Designing a minibinder for the strand edge of a DUF600 family protein

How do you hold on to the edge of a beta sheet? Its backbone offers hydrogen bonds, but water can make those too, so a binder also needs side chains that fit the surrounding surface. On our target, a DUF600 family protein, that surface mixes small polar residues, hydrophobic patches and charges of both signs.

Here is the target: MTTDPTADLIRAVVTHMIGAADDWKSFSMVISLGGGRLSAVSGFAYSPDGAVSAVTARPSQIMPAVEAYLADRYPDGQALPVKFLVQFDRDVKAYEITFEDSDASRWKVTPANLDAIEAELRPTLG

And here is the starting minibinder, 63 residues long: NVLELLEKYDAKDIRYIPEFRILDVKGGKIIYPLIVAFFVKENGKWKEKLRIEIKIVEEIEEQ

Structure prediction before any mutation:
Amino acid sequence: MTTDPTADLIRAVVTHMIGAADDWKSFSMVISLGGGRLSAVSGFAYSPDGAVSAVTARPSQIMPAVEAYLADRYPDGQALPVKFLVQFDRDVKAYEITFEDSDASRWKVTPANLDAIEAELRPTLG
Amino acid sequence: NVLELLEKYDAKDIRYIPEFRILDVKGGKIIYPLIVAFFVKENGKWKEKLRIEIKIVEEIEEQ
């Protein structure tokens, strides 16, 4: 029996996140899907002093947790989102997952939005 | 080319965005490039100046 696929997903991202400062407090990780499977990973980690680091994770290391989470959340062939946002704050021990069903450009980093997107994705949990 | 960016621009005017993608899963292997886009700030505006791709291939246990 899987006790909590959501907690397992958060743990996998925390464990395998690359690029975060040692003192990170929170992160926002965008997980994109293609053909029903993990296709891309990119995000930001935030330190208590306001510093932002760009982060990612190796797909092979988080894919089992992502797949288990989606199988639990979208059973029986339900339509999957095109991407979802995983936010976590380790001081407050809170998370939030936001799903985007159709707009692949949501949360995409561009030169035009670089400064704004970092601030917009900062978790405000708890 | 990355070294040239670091020599030419101040660190505060350089940002990079790493993204792993999955390119293909074939024949007992997973192919997932790391793509790193480098942005530089010129005249108050960010521009993507360099994009590198590092291809990673791993064996998948299929037995």

The structures are computed, and every effect on binding is a prediction drawn from them, with nothing measured.

The binder's first strand pairs with the target's backbone, Phe20 with target Val41 and Ile22 with target Ser39. On one side, binder Phe39 and Trp46 cover target Pro111 and Leu114. On the other, binder Tyr32 lies against target Arg58, Pro59 and Ser60. Each trial starts from the best design so far and is compared with it.

We begin with R15K, P18V and I22V. If this combination is tested, it is predicted to come out far ahead of the starting design. Binder Lys15 keeps the salt bridges to target Asp115 and Glu118, and now also packs against Glu118. Binder Val18 makes the same contacts as the proline, Val22 adds target Ser39 and Met63 to its packing, and binder Tyr16 settles onto target Ala54. Valine suits a beta strand much better than proline, so the strand may sit more comfortably, though we cannot credit any single mutation. All three are carried forward.

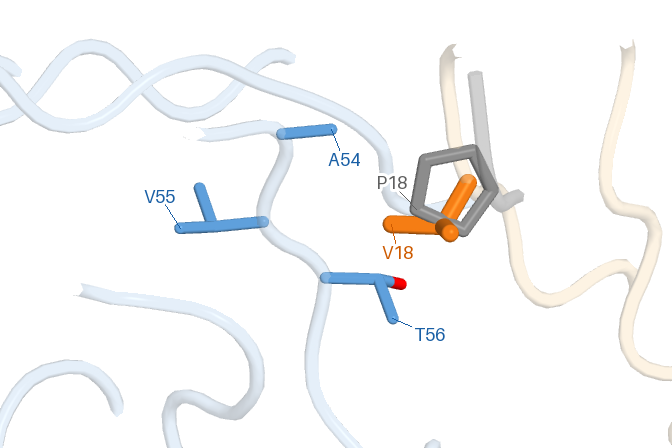
P18V beside target Ala54, Val55 and Thr56, with the old side chain gray, the new one orange and the target's residues blue. In every panel, a dashed line is a polar contact in that particular model; only those that persist from model to model count as bonds in the text.

Here's the takeaway for I60L: predicted binding holds steady. Neither side chain makes lasting contact with the target from this binder loop, which probably explains the indifference. We keep isoleucine.

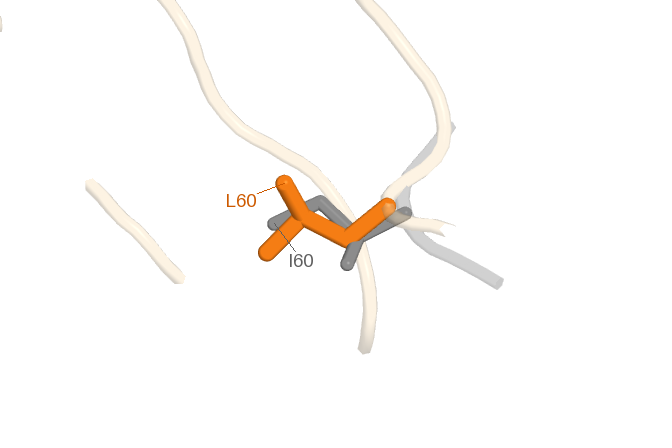
I60L, with no target residue close enough to be drawn.

Next come V22Y, V25S and F39V, which on this prediction would make binding weaker. Binder Tyr22 gains a hydrogen bond to target Arg37 but leaves target Leu38. Binder Ser25 loses the valine's slight contact with the target, and Val39 reaches target Pro111 but no longer Leu114. Binder Ile17 also comes off target Phe44. The lost hydrophobic packing may outweigh the new polar contacts, and the set is dropped.

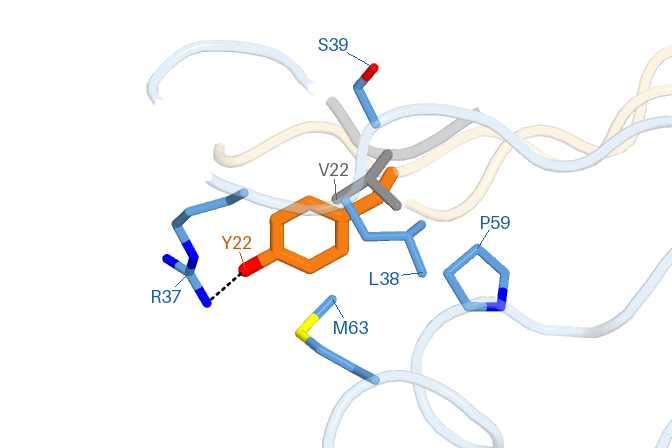
V22Y among target Arg37, Leu38, Ser39, Pro59 and Met63.

The variant with L5I, I30V and Y32F behaves, as modelled, about like the best design so far. Binder position 5 is off the interface, and Val30 lets go of target Ser60 and Met63. Without its hydroxyl, binder residue 32 loses hydrogen bonds to target Arg58 and Ser60 but still covers Pro59. Those bonds may be worth little, or a new salt bridge from binder Glu58 to target Arg58 may compensate. Nothing is adopted.

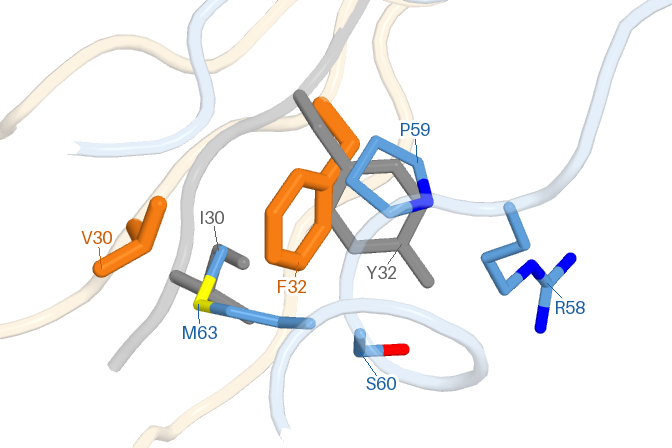
Y32F and I30V with target Arg58, Pro59, Ser60 and Met63.

If Y16Q is tested, we expect it to fall behind the best design so far. The binder's tyrosine rests on target Ala54, whereas glutamine only grazes it. An aromatic ring is probably a better cover for that methyl group than a flexible amide, so tyrosine stays.

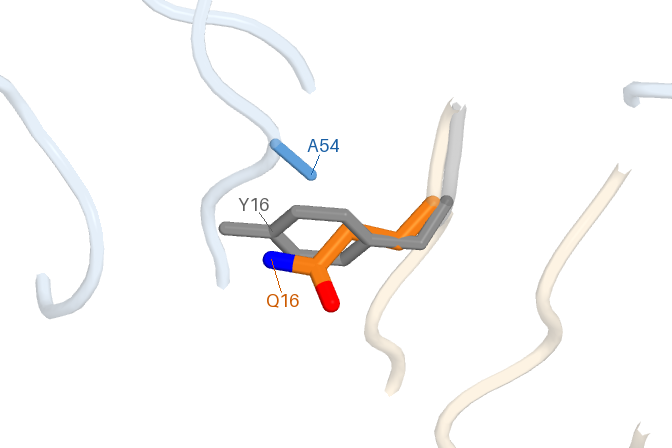
Y16Q next to target Ala54.

For E19N, the takeaway is that computed binding deteriorates. Binder Glu19 lies across target Ala40 and Ser42. Asparagine, shorter and neutral, gains a hydrogen bond to the backbone of target Val41 but gives up Ala40. Glutamate's reach, charge or greater ease in a strand may matter more than that bond, and we retain it.

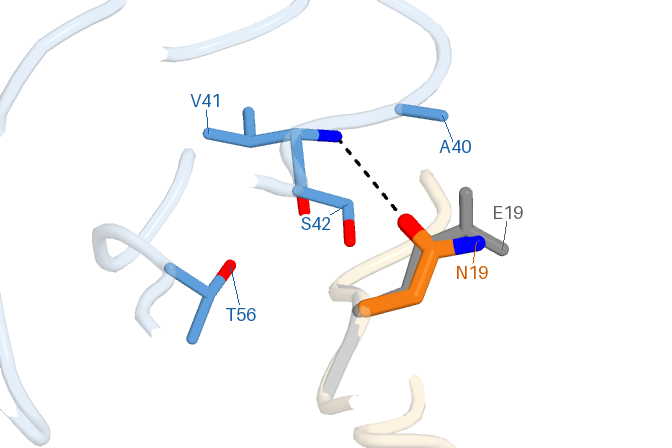
E19N with target Ala40, Val41, Ser42 and Thr56.

Now take E19P, V22L and I30L. On this prediction, they would make binding far weaker. The binder cannot be placed reliably on the target, so we have no new contacts to read. Proline is a plausible suspect, since it lacks a backbone NH and would distort the pairing strand, but the leucines may contribute too. All are discarded.

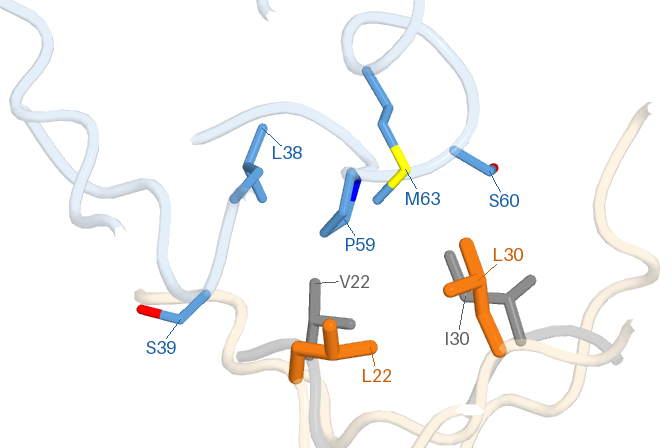
V22L and I30L with target Leu38, Ser39, Pro59, Ser60 and Met63.

The variant carrying I17F, L34Q and W46L is modelled as a severely compromised binder. Leucine at binder position 46 still touches target Pro111 and Leu114, but loses the tryptophan's packing and hydrogen bond with Asp115. Binder Phe17 trades target Phe44 for Ser42, while Gln34 remains marginal. Both ends of the tryptophan's chemistry, its broad ring and its NH, may be useful here, though this trial doesn't isolate them. We keep none of these.

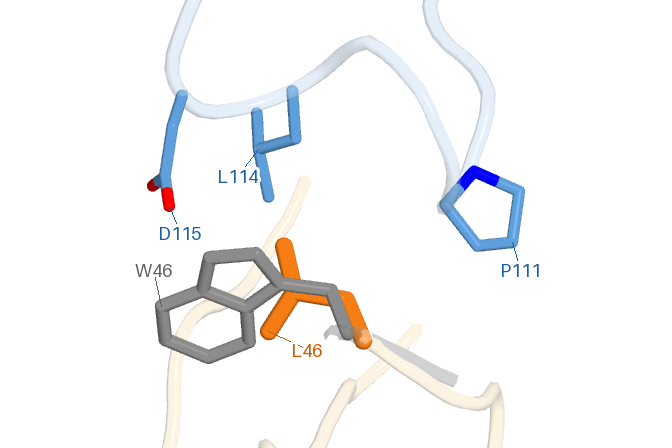
W46L against target Pro111, Leu114 and Asp115.

If I17V, E19Q, R21Q and I56K are tested together, they are predicted to trail the best design so far. The first three preserve their contacts. Binder Lys56, however, brings a positive charge close to target Arg58, and binder Tyr32 stops packing against target Ser60. Repulsion is a reasonable explanation, as is the loss of charge at binder position 19. The set is left behind.

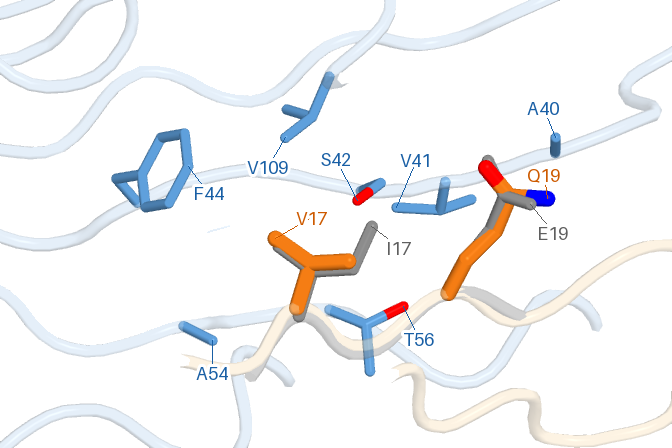
E19Q and I17V with target residues including Ala40, Ser42, Phe44 and Val109.

Here's the takeaway for I30V, P33N, E59P and Q63N: predicted binding improves. This time binder Val30 holds on to target Ser60 and Met63. The new proline only brushes target Ser60, and neither asparagine engages the target. The gains come from neighbours: binder Glu58 forms a salt bridge with target Arg58 and packs against Ser60, and binder Ile60 meets target Pro64, although binder Tyr32 retains only target Pro59. Perhaps the proline steers the binder's tail toward the target helix. All four are carried forward.

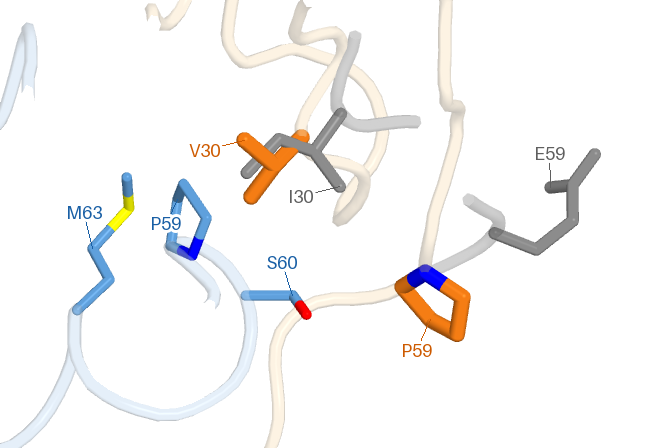
I30V and E59P near target Pro59, Ser60 and Met63.

On the next prediction, K15Y, I17W, F39W and I60V would make binding weaker. Both tryptophans touch more of the target, and binder Val60 still meets target Pro64. But binder Tyr15 replaces the salt bridges to target Asp115 and Glu118 with neutral hydrogen bonds to Glu118 and Ala54, and binder Val18 loses its backbone hydrogen bond to target Ser42. The added bulk may be pushing the first strand out of place. These mutations go no further.

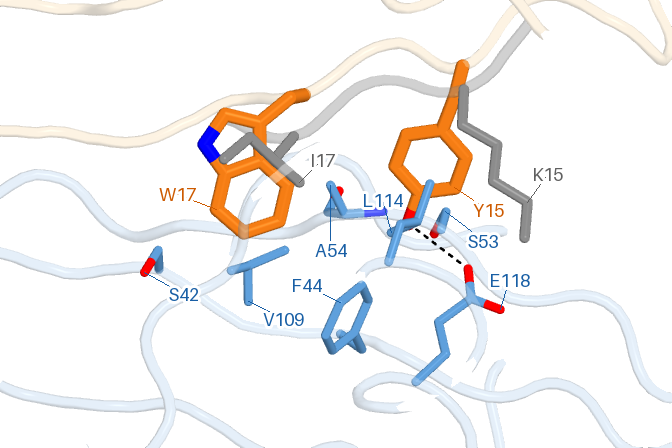
K15Y and I17W with target residues including Phe44, Ala54, Val109, Leu114 and Glu118.

The variant with V22Q, V25Y and W46A behaves as a much poorer binder in the calculation. Binder Gln22 keeps its backbone pairing but loses the valine's packing against target Leu38, Ser39 and Pro59. Binder Ala46 reaches only target Pro111, abandoning Leu114 and Asp115. Binder Tyr25 keeps the same partners, while Val30 loses its own. Stripping packing from both ends of the interface is the likely cost, and we reject the set.

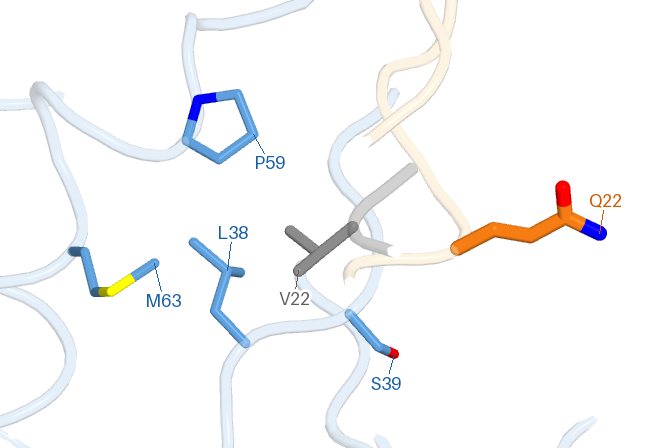
V22Q with target Leu38, Ser39, Pro59 and Met63.

If R21Q is tested alone, it is expected to come out level with the best design so far. Either side chain only skims target Ser39 and Ala40, so the charge seems to matter little. The binder keeps its arginine.

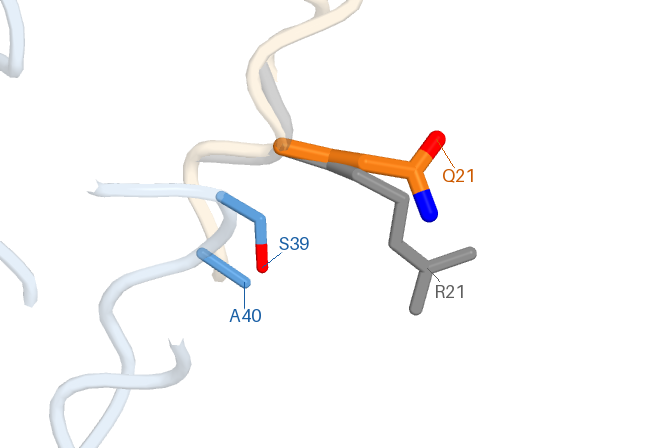
R21Q beside target Ser39 and Ala40.

The takeaway for E61A is that modelled binding improves. Before and after, this binder loop residue makes a backbone-to-backbone hydrogen bond with target Ser60 and rests against target Gln61. The contacts therefore don't explain the gain, though alanine may spare the cost of bringing a carboxylate partly out of water. We carry it forward.

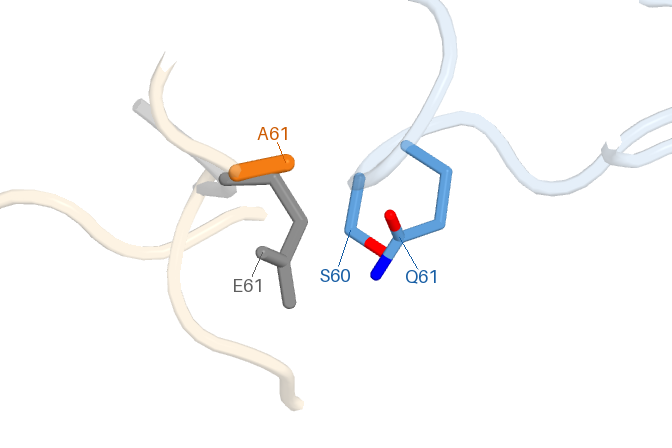
E61A beside target Ser60 and Gln61.

Consider V18W, V25E and Y32E. On this prediction, they would make binding far weaker. Yet the new contacts look attractive: binder Trp18 reaches target Ile18 and Gly19, and the glutamates form salt bridges with target Arg37 and Arg58. Meanwhile, binder Phe20 loses target Ile18, binder Val22 loses target Leu38, and binder Glu58 loses its hydrogen bond to target Ser60. The tryptophan may displace existing packing, and the salt bridges may not repay the cost of desolvation. None is kept.

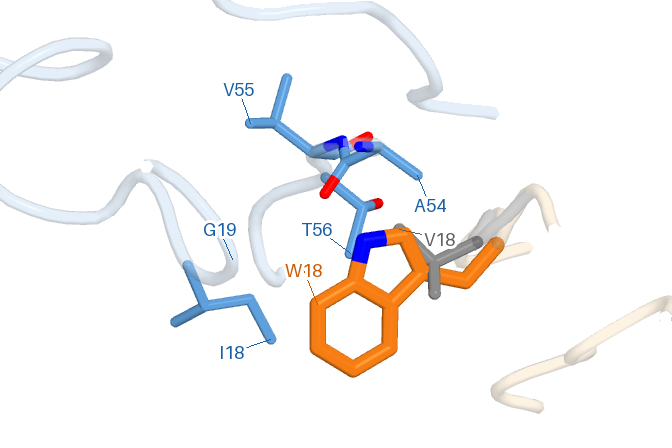
V18W with target Ile18, Gly19, Ala54, Val55 and Thr56.

The variant with Y16F, I17T and I60L is computed to bind about as well as the best design so far. Binder Phe16 still covers target Ala54, which suggests that the ring matters more than the hydroxyl. Binder Thr17 loses target Phe44, while binder Leu60 and Val22 pick up target Met63. Gains and losses may cancel, and the design stays as it is.

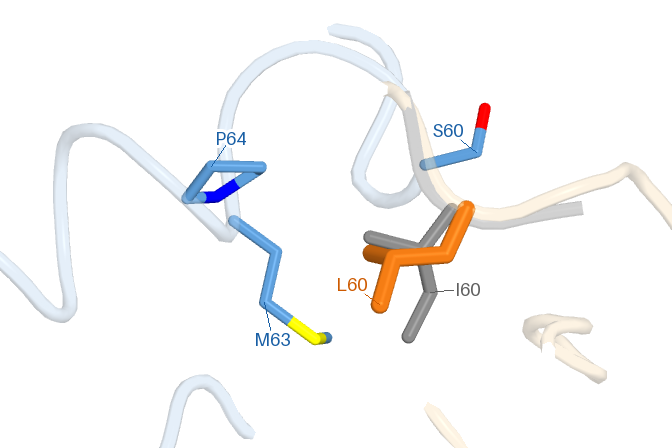
I60L near target Ser60, Met63 and Pro64.

If R21Q is tested again, now with Ala61 in the binder, it is predicted to finish level once more. Contact with target Ser39 and Ala40 remains glancing either way, and arginine stays.

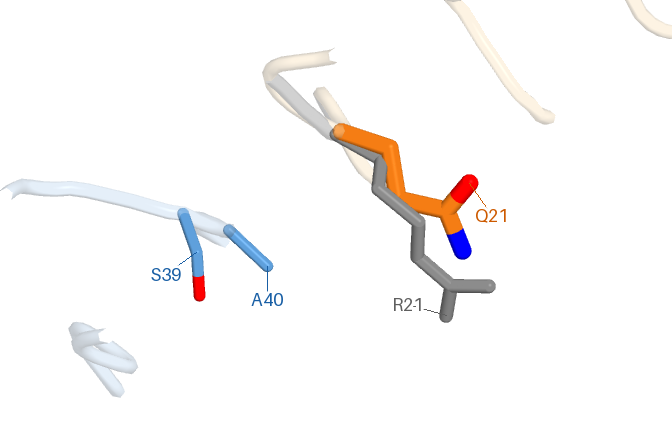
R21Q with target Ser39 and Ala40.

Here's the takeaway for V22L, V30K, Y32H and K41Y: predicted binding deteriorates sharply. Binder Leu22 stops packing against target Leu38 and Ser39, and binder Lys30 and Val25 both lose target Met63. Binder His32 gains contacts with target Arg58 and Ser60, while binder Tyr41 has no lasting partner. Uncovering the target's hydrophobic patch around Leu38 and Met63 probably outweighs those gains, and the set is dropped.

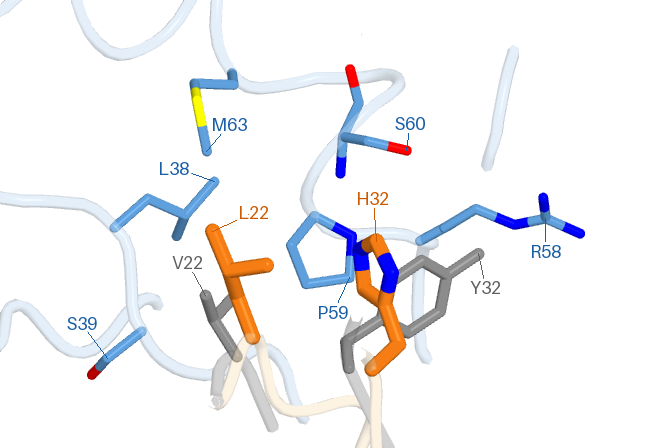
V22L and Y32H with target Leu38, Ser39, Arg58, Pro59, Ser60 and Met63.

The best design overall therefore carries R15K, P18V, I22V, I30V, P33N, E59P, E61A and Q63N. It is predicted to bind far better than the start, and its interface is modelled with confidence.

Here is its sequence: NVLELLEKYDAKDIKYIVEFRVLDVKGGKVIYNLIVAFFVKENGKWKEKLRIEIKIVEPIAEN

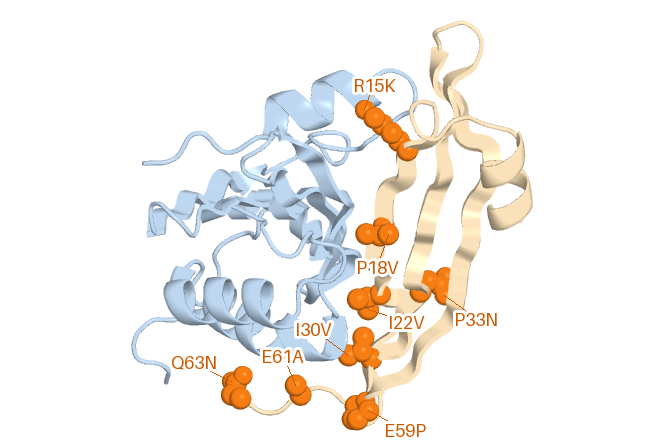
The final complex, with the target pale blue, the binder pale orange and the side chains that differ from the start as orange spheres.

So what does this target want? The predictions favor a regular strand paired with target Ser39 and Val41, with binder Phe20, never varied here, spread over target Thr56 through Pro59. Along that binder strand, they favor an aromatic ring at 16, glutamate at 19 and compact valines at 18 and 22, while 21 accepts arginine or glutamine.

On one flank, they favor binder Ile17, Phe39 and Trp46 over the hydrophobic surface of target Phe44, Val109, Pro111 and Leu114, with a positive charge at binder position 15 facing target Asp115 and Glu118. On the other, they favor small hydrophobic residues at binder positions 25 and 30 against target Met63, binder Glu58 beside target Arg58, and alanine over glutamate at binder position 61.

The predictions argue against proline within the pairing strand, bulky or polar replacements for its valines, a smaller side chain at binder position 46, and positive charge near target Arg58. Most of these preferences come from mutations made in groups, so hold them more loosely than those isolated by single mutations. Above all, be wary of gaining a hydrogen bond or salt bridge at the expense of packing that already fits.